A binder at this site had to reconcile two kinds of chemistry: tryptophan, proline and alanine surfaces that invite nonpolar contact, and nearby arginines and glutamates that are costly to strip of water without a polar partner. The target was a putative restriction endonuclease domain-containing protein from Archangium, possibly a single domain of it.

Target sequence: MGRGKRPATYEDIEALPTGWVGEIIDDELWAFPRPAAWHGRASTRLGMLLSGFDIGQGGPGGWWLLDEPELHFGRQVLVPDLAGWRRERAPGLLDRDEPFFELAPDWVCEVLSPSTAALDRGRKLDVYHQEGVSHAWLLNPRAHTLEVYRRGRKGWRLAARHGGEEVVRAEPFDAEPLELGLLWVTKSTPAPGP

The starting design, an 88-residue minibinder, met it with two helices.

Starting sequence: MTKEERKEELIEELEHTANDLIDIDTNIAFFQEIMKPDPDADKMSEKEYKKRQALKGLAADMIDRFRELKEEALARRAELERELAALN

Computed backbone of the complex, before any changes:
């Protein structure tokens, strides 16, 4: 049943207040203040730890990794915290001038916060599955966990749940070990939503 | 998958759902706070006032969206609880 409201458009995102970020999921605008610094720290550290998959020196290479790429799938507008494309699937990914990408990533990662976790687990994962994303990570700095999801025919399959200070090999980046303990901010309590 | 393994999965899913319900209520409260009257309204420029009114409109919409997510989470919890109970 529709809500009687007009579909959200990109202009609605552009009209958000300074310091707010927005997504359009199934024609509805979802908007939040920018997350706290601890959230950005976790995503930044993950990007650093995966750098060998993008920067080929000393690692496997083969990927384009981007932070907060704006993804446009028809009218859907999503911004994962991190995303990756295999270079052979996207050889000219970075050659375009547009500030957004229409090619679905092979991998996405959402860093959970209290404000976005329910949306990330539900509606956003559904869109990524519909668009053919092969792997999705849910990184929870509050719980110190990493959940690795692999795309199945009807939905996502949980391929692994990792946590704490484990050193893991997490799909699709299983060619290198990942030290989870380097992702967590020591001694912080989770911040409440903005 | 063993019966014990399935029970562990359901318990983990119930934990996720419980956390989602807490987070949803926190978000609703955050947006309800935005809806409250501004004590400094008489000091706002017309431009600031219009921005505040637009933000309140957004907050009302977000409350509705989170209430929908809450209904979905409650239904999911009930389904998980029923399945867990069936695994004597």
């Amino acid at each position: 049943m529709g809500r009687g409201k007009r579909p959200a458009t990109y202009e609605d995102i552009e009209a958000l207040p300074t310091g707010w970020v927005g997504e359009i999921i199934d024609d509805e605008l979802w908007a939040f203040p920018r997350p706290a610094a601890w959230h950005g720290r976790a995503s930044t550290r993950l990007g650093m730890l995966l750098s060998g998959f993008d920067i080929g020196q000393g690692g496997p290479g083969g990927w384009w990794l981007l932070d907060e790429p704006e993804l446009h799938f028809g009218r859907q507008v999503l911004v994962p915290d991190l995303a990756g494309w295999r270079r052979e699937r996207a050889p000219g990914l970075l050659d375009r001038d547009e500030p957004f990408f229409e090619l679905a990533p092979d991998w996405v990662c959402e860093v959970l916060s209290p404000s976005t976790a329910a949306l990330d687990r539900g509606r956003k994962l559904d869109v990524y599955h519909q668009e053919g994303v092969s792997h999705a990570w849910l990184l929870n700095p509050r719980a110190h966990t990493l959940e690795v999801y692999r795309r199945g025919r009807k939905g996502w399959r949980l391929a692994a749940r990792h946590g704490g200070e484990e050193v893991v090999r997490a799909e699709p980046f299983d060619a290198e070990p990942l030290e989870l303990g380097l992702l967590w901010v020591t001694k912080s309590t989770p911040a409440p939503g903005p | 998958m063993t019966k014990e393994e399935r029970k562990e999965e359901l318990i983990e899913e119930l934990e996720h759902t419980a956390n989602d319900l807490i987070d949803i209520d926190t978000n609703i409260a955050f947006f309800q706070e935005i809806m409250k009257p501004d004590p400094d309204a008489d000091k706002m420029s017309e431009k600031e006032y219009k921005k505040r009114q637009a933000l309140k409109g957004l907050a009302a919409d977000m409350i509705d969206r989170f209430r929908e997510l809450k209904e979905e989470a409650l239904a999911r919890r009930a389904e998980l609880e029923r399945e867990l109970a069936a695994l004597n």

All structures and binding effects described here were predicted by computation, and none was measured. Each variant was compared with the parent sequence, meaning the best design up to that point, and every mutation was in the binder.

## Variant 1: Asp23Glu and Phe66Leu

Asp23Glu with Phe66Leu was predicted to diminish binding. On the first helix, Glu23 preserved the salt bridge to the target's Arg142. On the second, Phe66 had rested against target Trp30 and Phe32, whereas leucine met Ser115 instead. The binder shifted, and its Asp20 lost a salt bridge to target Arg121.

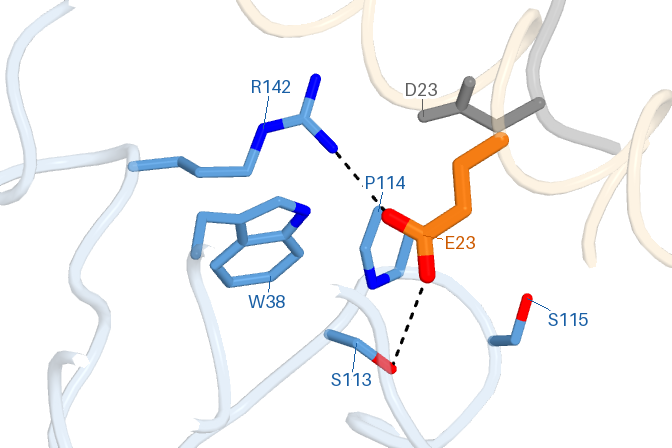
Asp23Glu near target Pro114 and Arg142, with the old binder laid onto the new pose, the old side chain gray, the new one orange and target residues blue. Only one of the repeated predictions is pictured each time, with dashes for its possible hydrogen bonds; some don't hold up in repeat predictions, and the text doesn't count them.

## Variant 2: Leu55Phe and Met62His

With Leu55Phe and Met62His, computed binding went down sharply. Residue 55 moved from the target's Trp20 to Pro17. His62 retained methionine's contacts with target Trp30 and Phe32 and added a hydrogen bond to the Ala31 backbone, which may have been poor compensation for burying a polar ring.

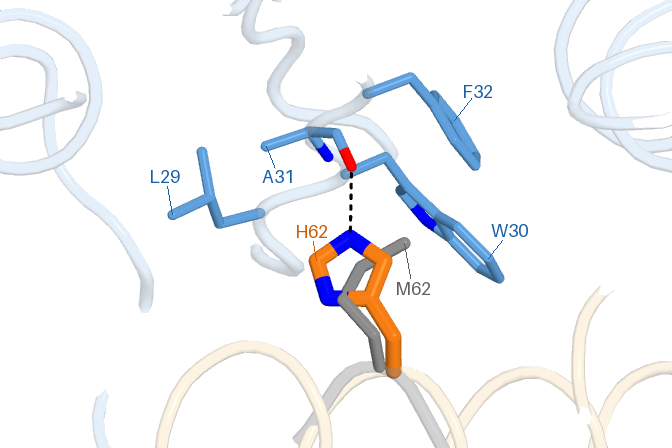
Met62His beside target Trp30, Ala31 and Phe32.

## Variant 3: Asp23Ala and Met62Phe

Asp23Ala and Met62Phe were predicted to be severely damaging, and the binder could not be placed reliably. Alanine removed the charge that had paired with target Arg142, while a rigid ring may have fitted poorly where flexible methionine had lain against Trp30 and Phe32.

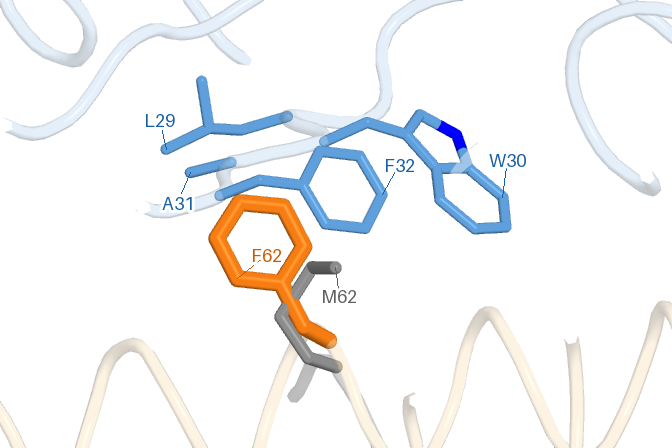
Met62Phe, laid onto the parent's pose, near target Trp30 and Phe32.

## Variant 4: Thr26Ile and Leu69Trp

Combining Thr26Ile with Leu69Trp was expected to hurt binding. Neither residue at position 26 touched the target consistently. Trp69 kept leucine's contact with target Trp30 but exchanged Arg123 for Ala118 and Leu119. The binder's Ile24 lost its own contact with Ala118, suggesting crowding by the indole.

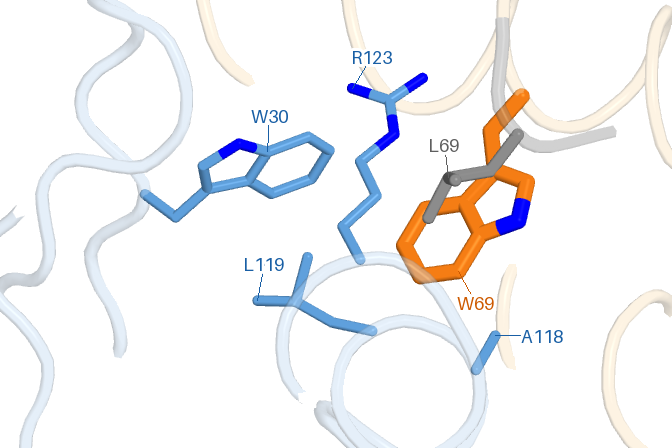
Leu69Trp among target Trp30, Ala118, Leu119 and Arg123.

## Variant 5: Phe30Val and Glu72Ala

Phe30Val plus Glu72Ala lowered computed binding greatly and left no dependable model of the complex. In the parent, Phe30 had covered the target's Pro33 and Glu72 had paired with its Arg123. Valine offers less reach and alanine no charge, so either could have been responsible.

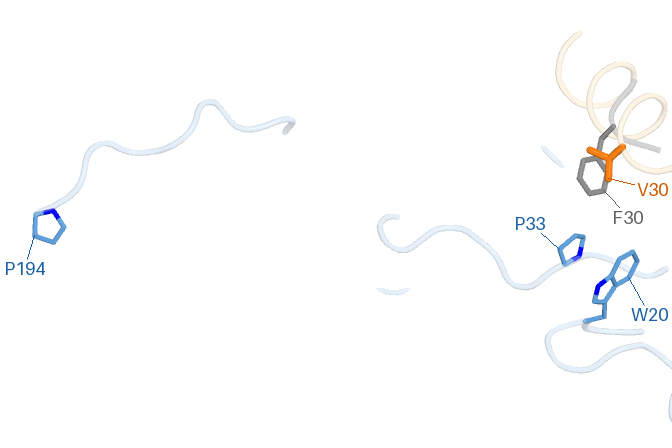
Phe30Val with target Trp20 and Pro33.

## Variant 6: Glu68Tyr and Glu72Lys

Glu68Tyr and Glu72Lys were predicted to diminish binding. These second-helix glutamates had formed salt bridges with target Arg3 and Arg123, respectively, and neither replacement found a lasting partner. Any relief of repulsion between Glu68 and the target's Glu28 was apparently insufficient.

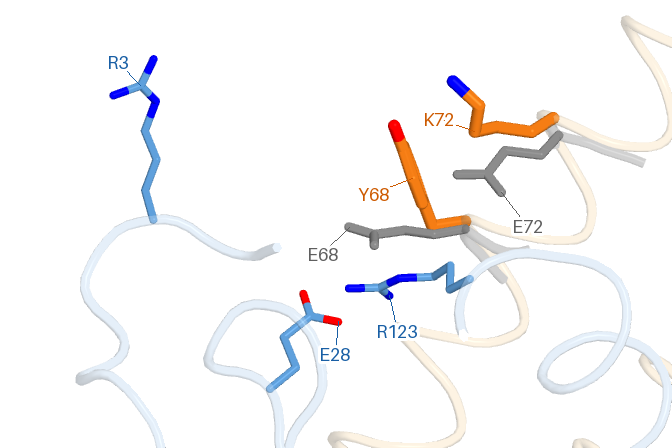
Glu68Tyr and Glu72Lys with target Arg3, Glu28 and Arg123.

## Variant 7: Asp61Leu and Arg65Tyr

Asp61Leu with Arg65Tyr was expected to hurt binding badly, and the binder's position became uncertain. Asp61 had paired with target Lys5. Arg65 had lain against the target's Trp30, formed a salt bridge with Glu28 and hydrogen-bonded to the Leu29 backbone, a combination that tyrosine cannot reproduce.

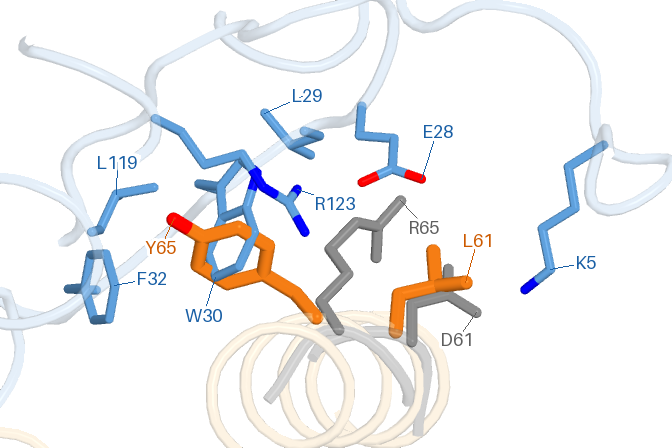
Arg65Tyr and Asp61Leu, laid onto the parent's pose, near target Lys5, Glu28 and Trp30.

## Variant 8: Asp20Glu and Arg65Glu

After Asp20Glu and Arg65Glu, computed binding went down. Glu20 lost aspartate's salt bridge to target Arg121 and only grazed Ala118. Glu65 stayed against target Trp30 and paired with Lys5, but brought negative charge close to Glu28. The binder's Asp23 also parted from target Pro114 and Arg142.

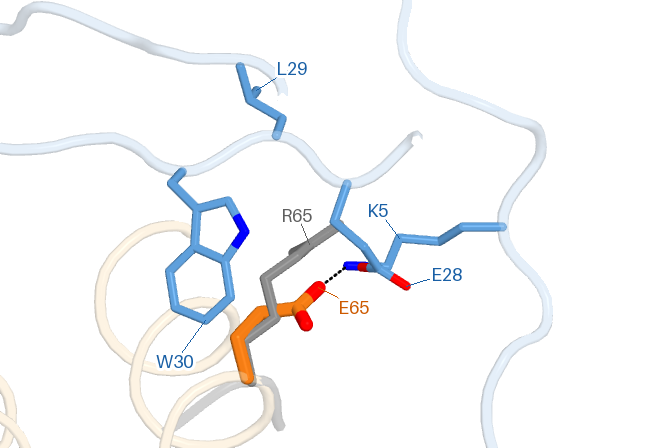
Arg65Glu with target Lys5, Glu28 and Trp30.

## Variant 9: Asn19Gln and Asp20Tyr

Asn19Gln and Asp20Tyr were predicted to boost binding, and both entered the parent sequence. Gln19 reached target Arg121, where asparagine had made no regular contact. Tyr20 gave up aspartate's salt bridge and spread across Ala118, Arg121 and Gly122 of the target helix, whose alanine and glycine plausibly left room for a ring.

The binder shifted, with Asp23 leaving target Arg142 to pair with Arg121, and Glu12 hydrogen-bonding to the target's Leu158 backbone. Arg121 thus kept an acidic partner while the packing around it grew.

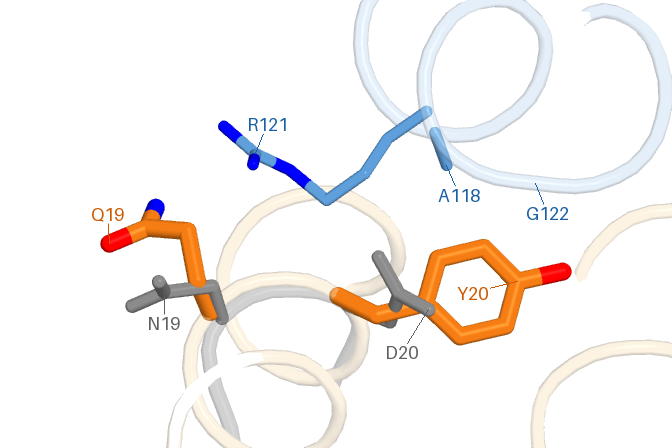
Asp20Tyr and Asn19Gln near target Ala118, Arg121 and Gly122, with the old binder laid onto the new pose.

## Variant 10: Glu12Gln and Leu55Phe

Glu12Gln with Leu55Phe was predicted to be tolerated, with no clear gain, so the parent sequence stood. Gln12 lost the hydrogen bond to target Leu158, while Phe55 touched Pro17 and Trp20 as leucine had in this parent. This hinted that His62 had been the greater liability in variant 2, although the background differed.

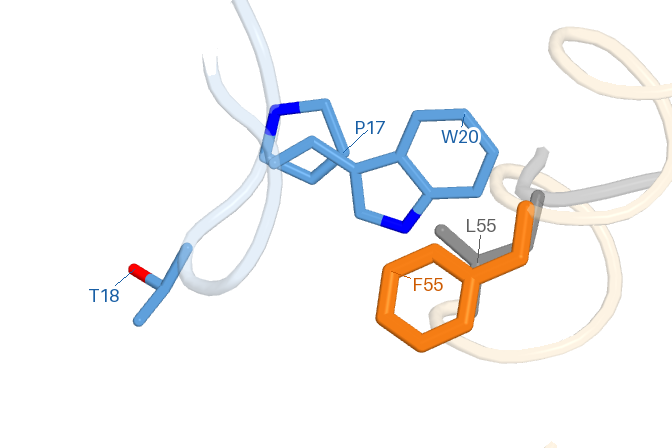
Leu55Phe beside target Pro17, Thr18 and Trp20.

## Variant 11: Asp23Pro and Leu69Phe

Asp23Pro and Leu69Phe sent computed binding steeply down. The binder adopted a different pose, with residue 23 against target Trp30 instead of paired with Arg121. Phe69 retained the target's Trp30 but lost Arg123. Proline lacks both a charge and a backbone amide hydrogen, so it may also have disturbed the first helix.

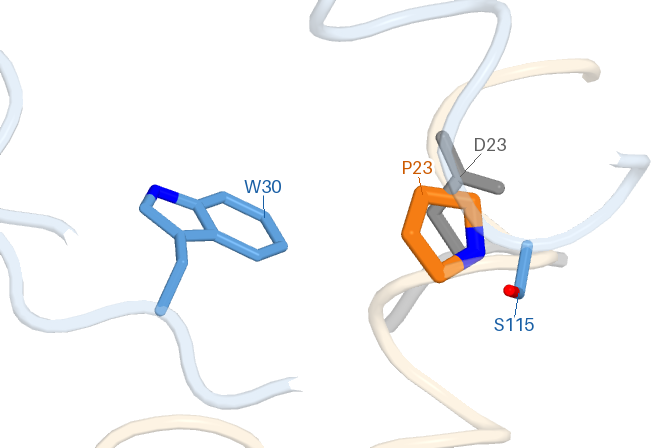
Asp23Pro near target Trp30 and Ser115, with the old binder laid onto the new pose.

## Variant 12: Glu12Arg and Phe31Ser

Glu12Arg together with Phe31Ser was predicted to be damaging. Arg12 lost the hydrogen bond to target Leu158, perhaps repelled by the neighboring Arg157. Small, polar Ser31 maintained none of phenylalanine's packing against the target's Trp20, Phe32 and Ser115.

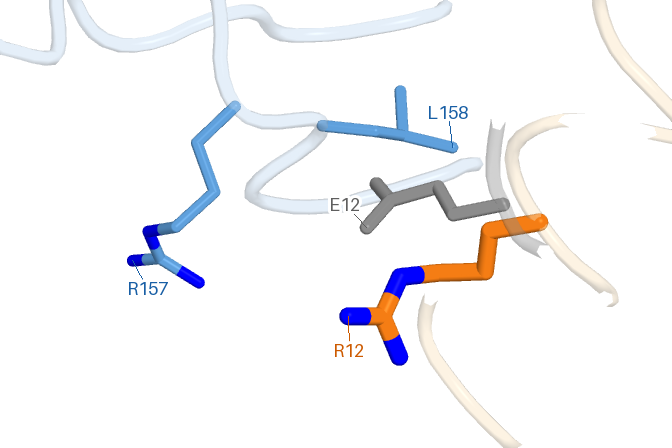
Glu12Arg with target Arg157 and Leu158.

## Variant 13: Phe66Ile and Leu69Asp

With Phe66Ile and Leu69Asp, computed binding went up, and both were carried forward. Phe66 had contacted target Trp30 and Ala118, whereas isoleucine only brushed Trp30. Asp69 replaced leucine's packing against target Trp30 and Arg123 with a salt bridge to that arginine. Charge pairing may have outweighed the lost packing, but neither mutation was tested alone.

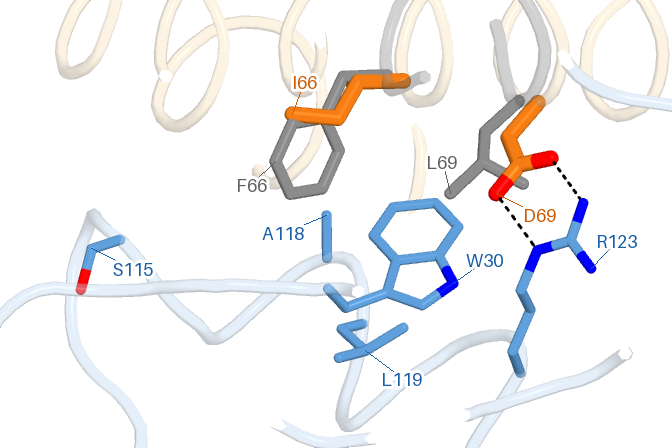
Phe66Ile and Leu69Asp near target Trp30, Ala118 and Arg123.

## Variant 14: Met62Val and Arg65Leu

Met62Val plus Arg65Leu was predicted to diminish binding greatly, and no trustworthy pose emerged. Both original side chains had reached the target's Trp30. Valine is shorter than methionine and less suited to a helix, and leucine could not replace the salt bridge to target Glu28.

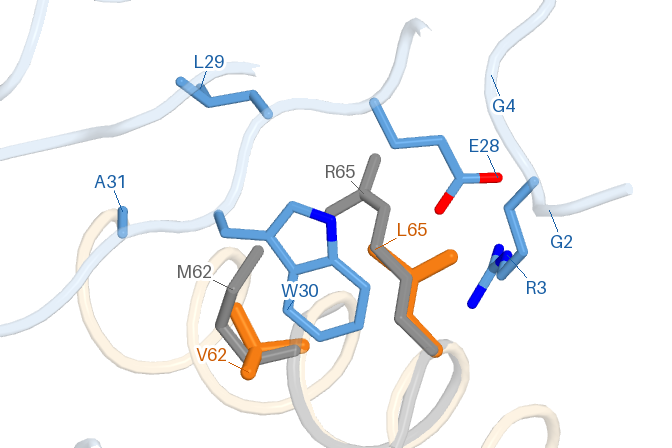
Arg65Leu and Met62Val, laid onto the parent's pose, near target Glu28, Trp30 and Ala31.

## Variant 15: Tyr20Asn and Asp23Tyr

Tyr20Asn and Asp23Tyr were expected to hurt binding severely, leaving the binder's placement unresolved. The pair removed both the ring lying along the target helix and the carboxylate paired with its Arg121. A tyrosine one turn farther along apparently could not compensate.

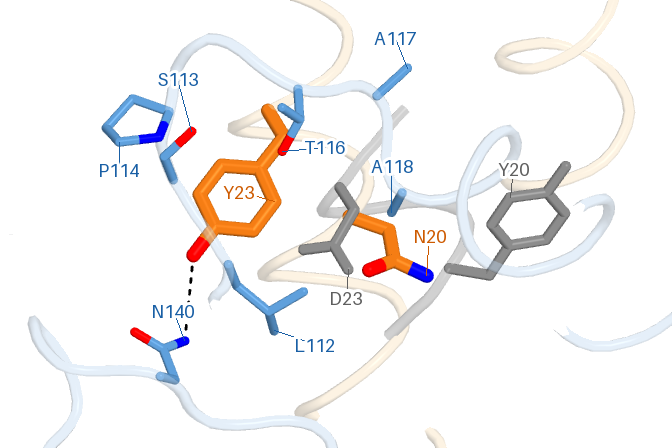
Asp23Tyr and Tyr20Asn with target Pro114, Ala117 and Ala118.

## Variant 16: Tyr20Val and Arg65His

For Tyr20Val with Arg65His, computed binding went down. Val20 touched target Arg121 but no longer Ala118 or Gly122. His65 preserved the packing against target Glu28 and Trp30 and the hydrogen bond to Leu29, but not the salt bridge. Reduced coverage and lost charge were both plausible causes.

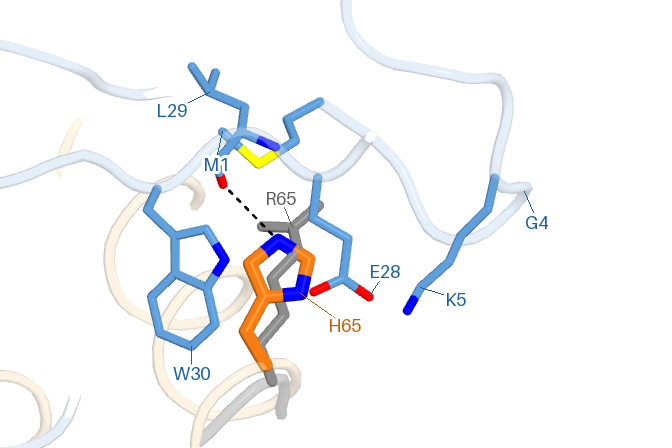
Arg65His beside target Glu28, Leu29 and Trp30.

## Variant 17: Asn27Ala and Leu55Glu

Asn27Ala and Leu55Glu were predicted to be advantageous and joined the parent sequence. Ala27 surrendered hydrogen bonds to the backbone of target Pro114 and Ser115 and only skimmed that loop. Those bonds may scarcely have repaid the cost of desolvating asparagine, and alanine favors a helix.

Glu55 remained against target Trp20 and added a hydrogen bond to it, which leucine's side chain cannot make. It left the target's Pro17, but the binder's Lys51 settled against Pro17 and Thr18. The separate contributions of the mutations remained unknown.

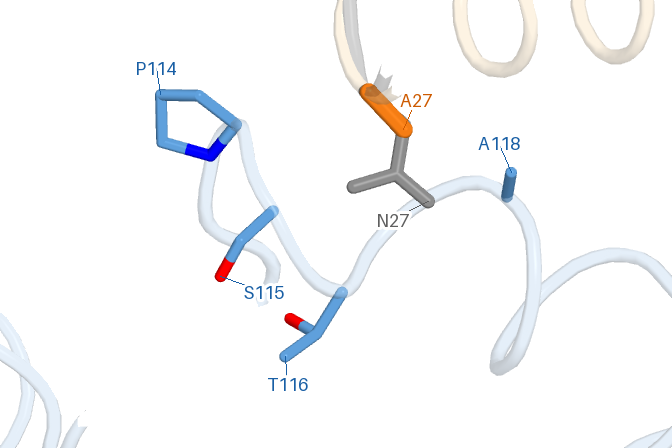
Asn27Ala near target Pro114, Ser115 and Ala118.

## Variant 18: Phe30Trp and Leu74Gln

Phe30Trp with Leu74Gln left computed binding essentially unchanged, and neither was retained. The larger ring met the same target residues, Pro33 and Ser115, while position 74 had no persistent target contact before or after.

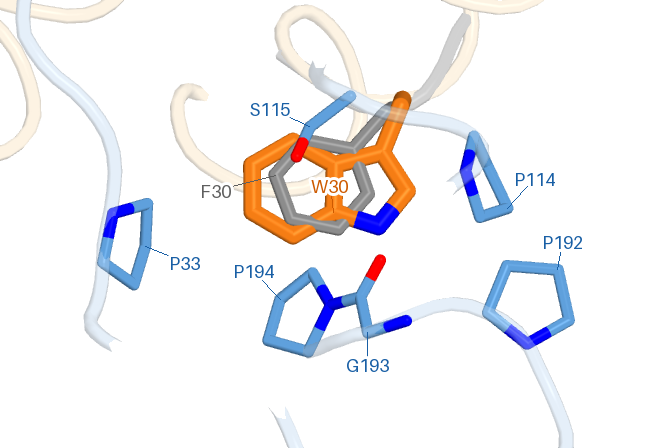
Phe30Trp with target Pro33, Pro114 and Ser115.

## The resulting design

The best design was variant 17, which carried Asn19Gln, Asp20Tyr, Asn27Ala, Leu55Glu, Phe66Ile and Leu69Asp. Its interface was modelled with confidence, and its predicted binding was far better than that of the starting design.

Final sequence: MTKEERKEELIEELEHTAQYLIDIDTAIAFFQEIMKPDPDADKMSEKEYKKRQAEKGLAADMIDRIREDKEEALARRAELERELAALN

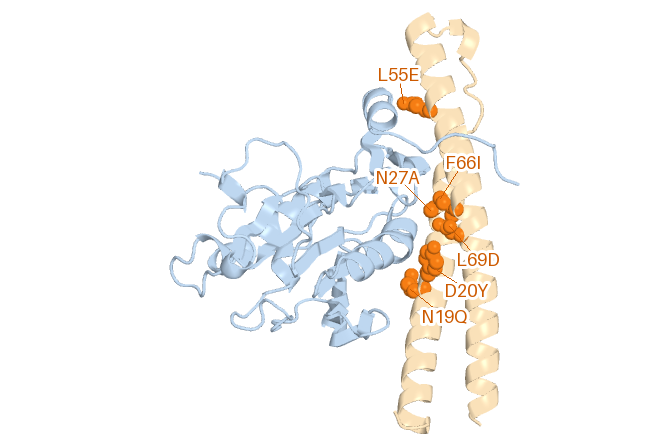
The final complex, with the target pale blue, the binder pale orange and side chains that differ from the start as orange spheres.

## What the target asked of a binder

On the binder's first helix, the predictions favored Gln19 and an aromatic Tyr20 against the target helix, with an acidic Asp23 paired to target Arg121. Small Ala27 sufficed beside the target loop. Large nonpolar side chains suited positions 30 and 31, with phenylalanine or tryptophan over target Pro33 and phenylalanine against target Trp20 and Phe32.

On the second helix, they favored a flexible, nonpolar Met62 on target Trp30, a positive Arg65 paired with target Glu28, a hydrogen-bond acceptor at 55 for target Trp20, and an acid at 69 for target Arg123.

Every variant that replaced the binder's Asp23, Met62, Arg65 or Glu72 was predicted to bind less well, as were those with smaller residues at 30 or 31 or an aromatic ring at 69. Since mutations always came in pairs, these were patterns to avoid rather than effects established for single residues.